# Substitutions in a minibinder for YqeC

The target is the selenium-dependent hydroxylase accessory protein YqeC from Desulfovibrionales.

Target sequence: MSLAQTMATALDLPDQGVLAIVGAGGKTSAMYRLARELVSQGRRVLCTTTTKIFLPTMDQGQLMLRASESQWLERCSQFSGDPKPLVLGEKQVGAKVLGLSPALIQELIHAQIFDWILVEADGARGLPLKAPAAHEPVIPQVSSHVLGMVGLKAVGQPLSKTWVFHSEIYAQLTGLALGAVISAQSVVQLVNHPLGLFKNSPVQAKKLLWLNQADDPQALVQGREIVHLVQGQKSWLQRIVLGTATGHPSVLEVGA

Starting binder: MSELIRIAAETLSDPESLRRVIRQLEQIAENYPGLSPEEMREVLMILIPDVLREEEEDDDDDN

All structures and outcomes here come from computation, not measurement.

## Alanine in place of Leu44

With alanine in place of the binder's Leu44, predicted binding is improved, and this design becomes the running best. Neither side chain at this helix 3 position makes lasting contact with the target. The binder shifts its placement, but the contacts do not explain the gain.

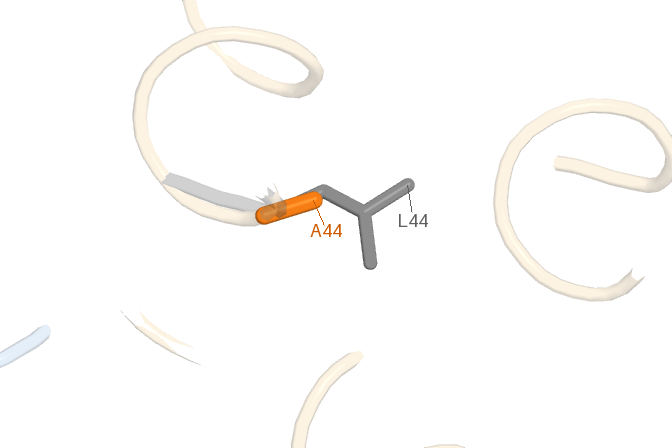
Alanine (orange) in place of Leu44 (gray), with no target residue (blue in other close-ups) near enough to draw. Each close-up shows one of several predicted models, with close polar atoms joined by dashes; only those that persist from model to model count as bonds in the text.

## Alanine in place of Glu30, glutamine in place of Asp50

Alanine in place of Glu30 and glutamine in place of Asp50 are together expected to enhance affinity, and both carry forward. On helix 2, Ala30 only grazes target Val203, where glutamate rested. On helix 3, Gln50 settles against target Ala134, which aspartate hardly reached. A longer, neutral side chain may suit that nonpolar spot, but the binder also moves, and neither substitution is tested alone.

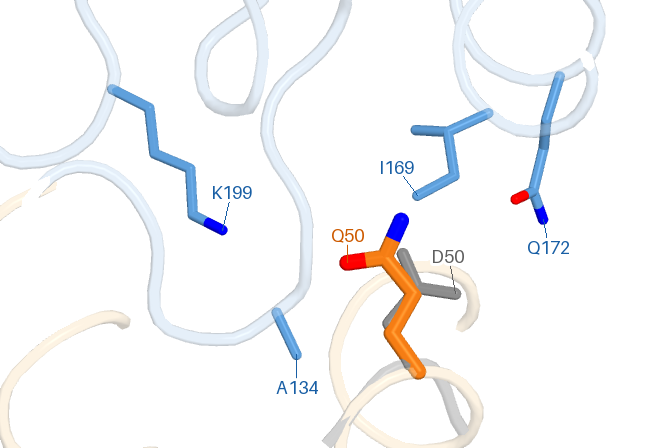
Glutamine in place of Asp50, near target Ala134, Ile169, Gln172 and Lys199.

## Histidine in place of Gln27, tryptophan in place of Gln50

The design with histidine in place of Gln27 and tryptophan in place of Gln50 ranks far worse than the running best. His27 loses glutamine's hydrogen bond to target Gln141, and binder Arg20 leaves target His135. Trp50 reaches beyond target Ala134 to Ile169, Leu173 and Leu195 and hydrogen-bonds to Gln172, yet this broader contact apparently fails to compensate.

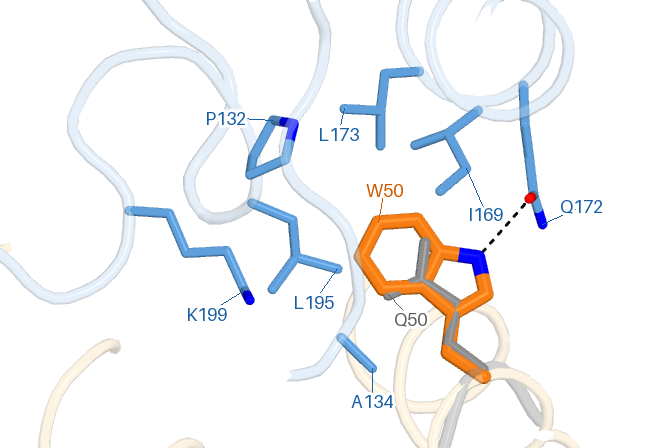
Tryptophan in place of Gln50, with target Ala134, Ile169, Gln172, Leu173 and Leu195.

## Threonine in place of Tyr32, glutamine in place of Asn63

Threonine in place of Tyr32, paired with glutamine in place of Asn63, sharply reduces predicted binding. The loop tyrosine lies against target Pro194 and Trp236, contacts that the smaller threonine loses. At the binder's tail, Gln63 trades a faint touch on target Lys52 for contacts with Lys96 and Arg125, while binder Asp61 approaches the similarly charged target Glu136. Lost packing and repulsion could both contribute.

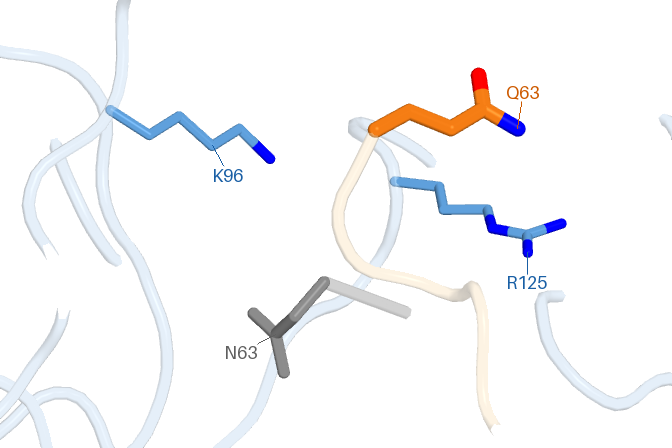
Glutamine in place of Asn63 beside target Lys96 and Arg125, with the old binder overlaid on the new pose.

## Tryptophan in place of Tyr32, glutamate in place of Gln50

Putting tryptophan in place of Tyr32 and glutamate in place of Gln50 is expected to reduce affinity greatly. Trp32 keeps the ring's contacts and adds a hydrogen bond to the backbone of target Asn192, and Glu50 still meets target Ala134. However, binder Arg20 leaves target His135, and binder Glu54 loses its bond to the target's Ala134 backbone. A negative charge at position 50 may unsettle this region.

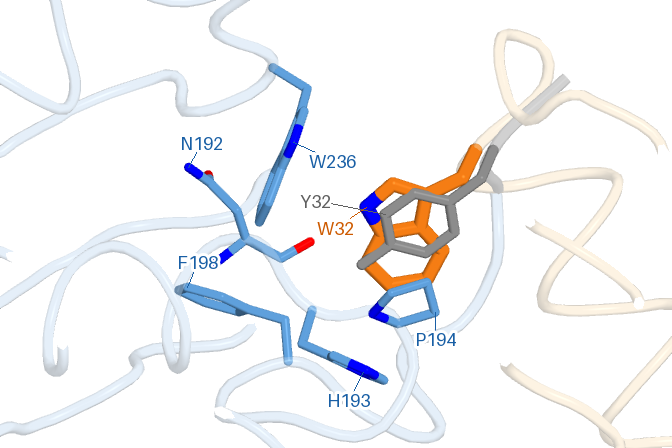
Tryptophan in place of Tyr32, near target Asn192, Pro194 and Trp236.

## Tyrosine in place of Gln50, leucine in place of Val51

With tyrosine in place of Gln50 and leucine in place of Val51, the design ranks much worse. Both positions meet target Ala134 much as before, but the binder moves and its Glu54 loses hydrogen bonds to target Ala134 and His135. The added bulk may displace helix 3.

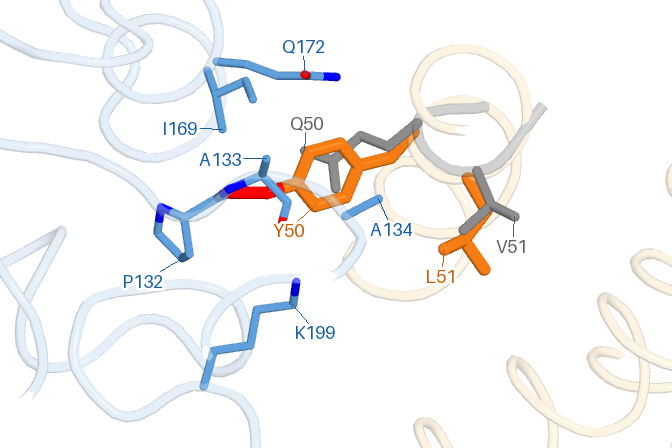
Tyrosine in place of Gln50 and leucine in place of Val51, near target Ala133, Ala134 and Gln172.

## Methionine in place of Arg20, alanine in place of Leu52

Methionine in place of Arg20 and alanine in place of Leu52 improve predicted binding, and both join the running best. Met20 on helix 2 lies against target His135 as arginine did, without the charge, while position 52 still has no stable target contact. Binder Gln24 switches its hydrogen bond from target Asn200 to the Ala134 backbone while resting against Asn200, and binder Val51 closes onto target Ala134. The benefit may come from these neighbours fitting more snugly.

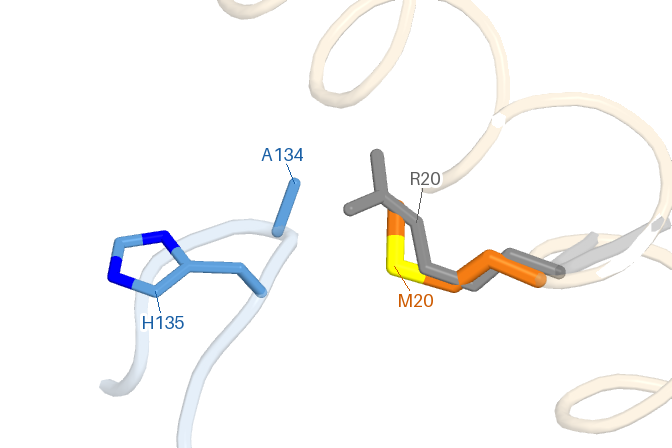
Methionine in place of Arg20, beside target Ala134 and His135.

## Valine in place of Ile28

Valine in place of Ile28 leaves predicted binding essentially unchanged, so isoleucine stays. Although one carbon smaller, valine still reaches target Pro194 from helix 2. Binder Leu47 loses contact with target Leu195 at little apparent cost.

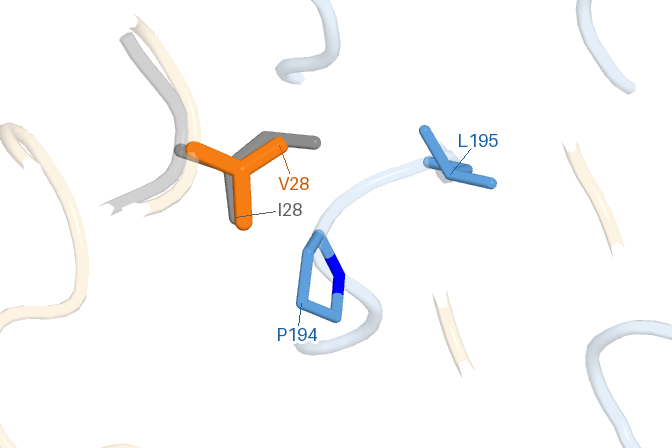
Valine in place of Ile28, with target Pro194 and Leu195.

## Tyrosine in place of Ile28, glutamine in place of Leu47

Combining tyrosine in place of Ile28 with glutamine in place of Leu47 gives a design that ranks far worse. Tyr28 leaves target Pro194 for Leu195, Lys199 and a hydrogen bond to Asn200. Gln47 stays against target Leu195 and bonds to the Ala134 backbone. New hydrogen bonds seem a poor trade for compact hydrophobic side chains on this nonpolar patch.

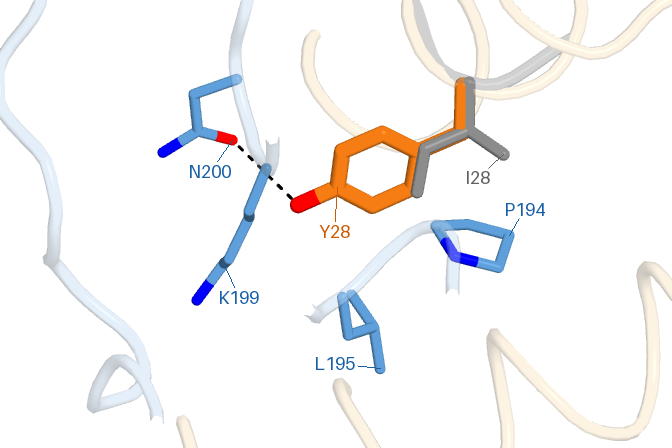
Tyrosine in place of Ile28, among target Pro194, Leu195, Lys199 and Asn200.

## Serine in place of Ile28, glutamine in place of Glu54

Serine in place of Ile28 and glutamine in place of Glu54 are expected to reduce affinity. The binder shifts, and Ser28 only brushes target Pro194. On helix 3, Gln54 loses glutamate's packing and hydrogen bonds with target Ala134 and His135. Either loss could be responsible.

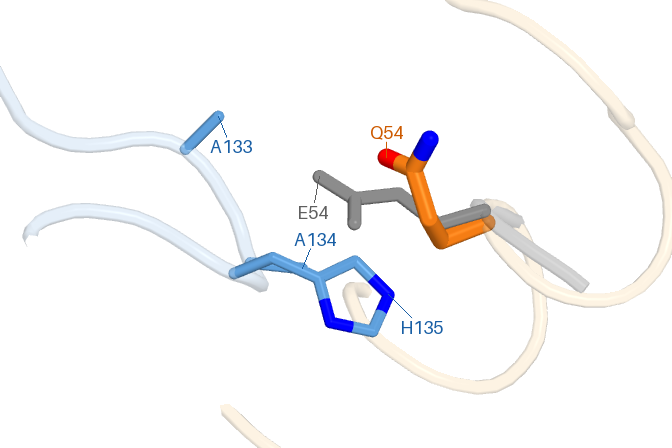
Glutamine in place of Glu54, with target Ala133, Ala134 and His135.

## Glutamine in place of Asn31

With glutamine in place of Asn31 on helix 2, predicted binding is reduced. Asparagine touches target Val203 and hydrogen-bonds to Lys207 and the Ser201 backbone, whereas glutamine merely leans on Lys207. The amide group is the same, so the extra methylene probably carries it out of bonding position.

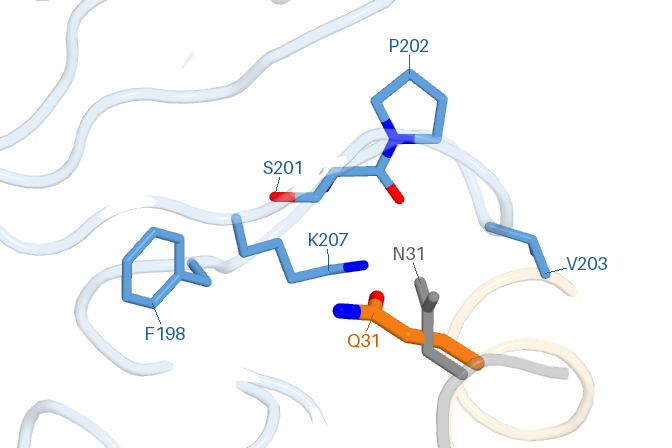
Glutamine in place of Asn31, near target Ser201, Val203 and Lys207.

## Proline in place of Leu35, lysine in place of Leu47

The design carrying proline in place of Leu35 and lysine in place of Leu47 ranks much worse. Loop position 35 skims target Pro194 either way. Lys47 keeps contact with target Leu195 and bonds to the Ala134 backbone, but brings its positive charge near target Lys199. Binder Gln24 and Asn31 lose their bonds to the target backbone. Repulsion is a plausible cause, though proline may also strain the loop.

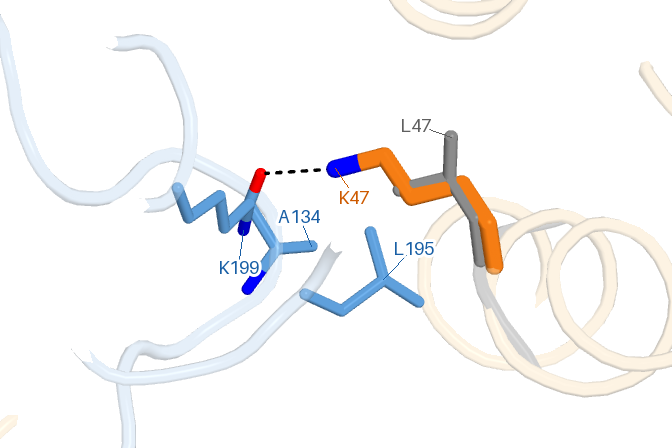
Lysine in place of Leu47, beside target Ala134, Leu195 and Lys199.

## Glycine in place of Ala30, methionine in place of Leu47

Glycine in place of Ala30 and methionine in place of Leu47 leave predicted binding about the same, and neither is kept. Position 30 remains at the fringe of target Val203. Methionine takes over leucine's contact with target Leu195, suggesting that another hydrophobic side chain can serve here.

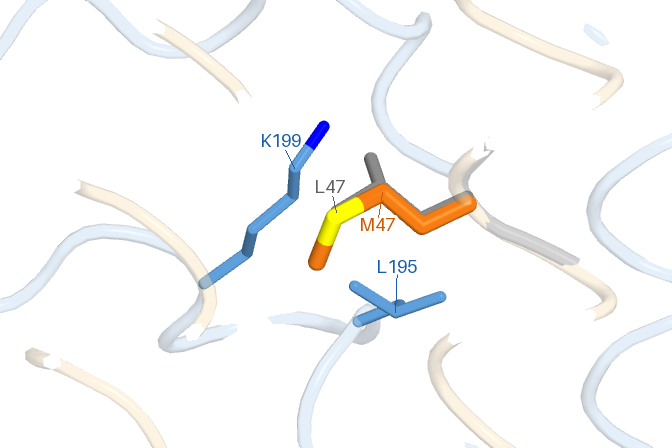
Methionine in place of Leu47, with target Leu195 and Lys199.

## Histidine in place of Gln24, lysine in place of Glu54

Histidine in place of Gln24, together with lysine in place of Glu54, is expected to reduce affinity. His24 hydrogen-bonds to target Asn200 instead of the Ala134 backbone. Lys54 loses glutamate's hold on target Ala134 and His135, as glutamine did, which hints that the carboxylate matters.

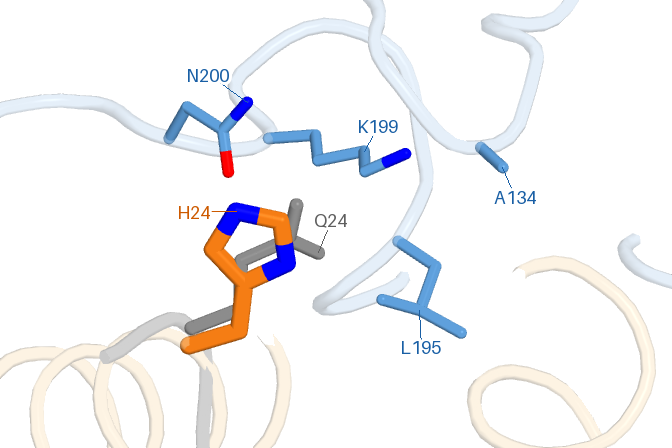
Histidine in place of Gln24, near target Ala134, Lys199 and Asn200.

## Methionine in place of Gln24 and Leu35

With methionine in place of both Gln24 and Leu35, the design ranks about level with the running best, which stands. Met24 gives up target Ala134 and Asn200 for Lys199, while Met35 sits more fully against target Pro194 than leucine did. Either the Gln24 hydrogen bond is dispensable or the new packing offsets its loss.

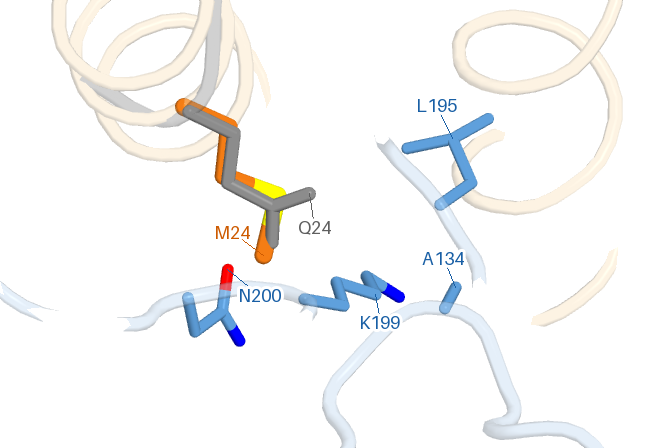
Methionine in place of Gln24, with target Ala134, Lys199 and Asn200.

## The final design and what YqeC wants

The best design overall ranks far better than the start and has a confidently predicted interface. It carries the new residues Met20, Ala30, Ala44, Gln50 and Ala52.

Final binder: MSELIRIAAETLSDPESLRMVIRQLEQIAANYPGLSPEEMREVAMILIPQVAREEEEDDDDDN

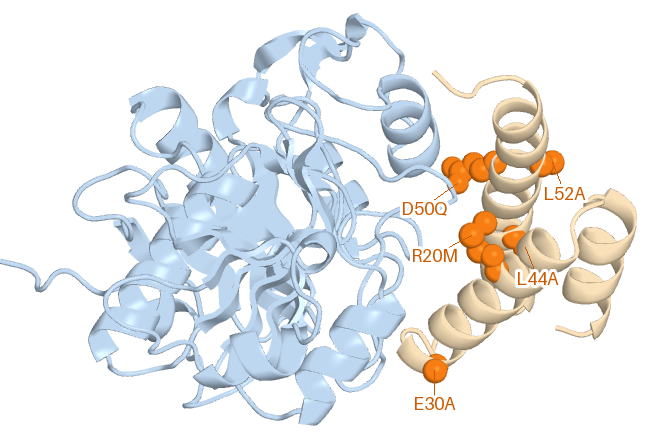
The final complex, with the target pale blue, the binder pale orange and side chains that differ from the start as orange spheres.

The predictions favor hydrophobic cover for target Pro194 and Leu195, supplied by binder Ile28, Tyr32, Val43, Ile46 and Leu47. Valine at 28 and methionine at 47 appear tolerated.

Around that patch, they favor well-placed polar groups: binder Gln27 for target Gln141 and Ser201, binder Asn31 for target Ser201 and Lys207, and binder Glu54 for target Ala134 and His135. Neutral binder residues Met20, Gln50 and Val51 support that last site, while position 24 seems more forgiving.

The predictions argue against lengthening binder Asn31 and, on the less direct evidence of paired substitutions, against aromatic or acidic residues at 50, polar residues at 28 or 47, and replacing Tyr32 or Glu54. Extra contacts tend not to help when existing hydrogen bonds or hydrophobic packing are lost along the way.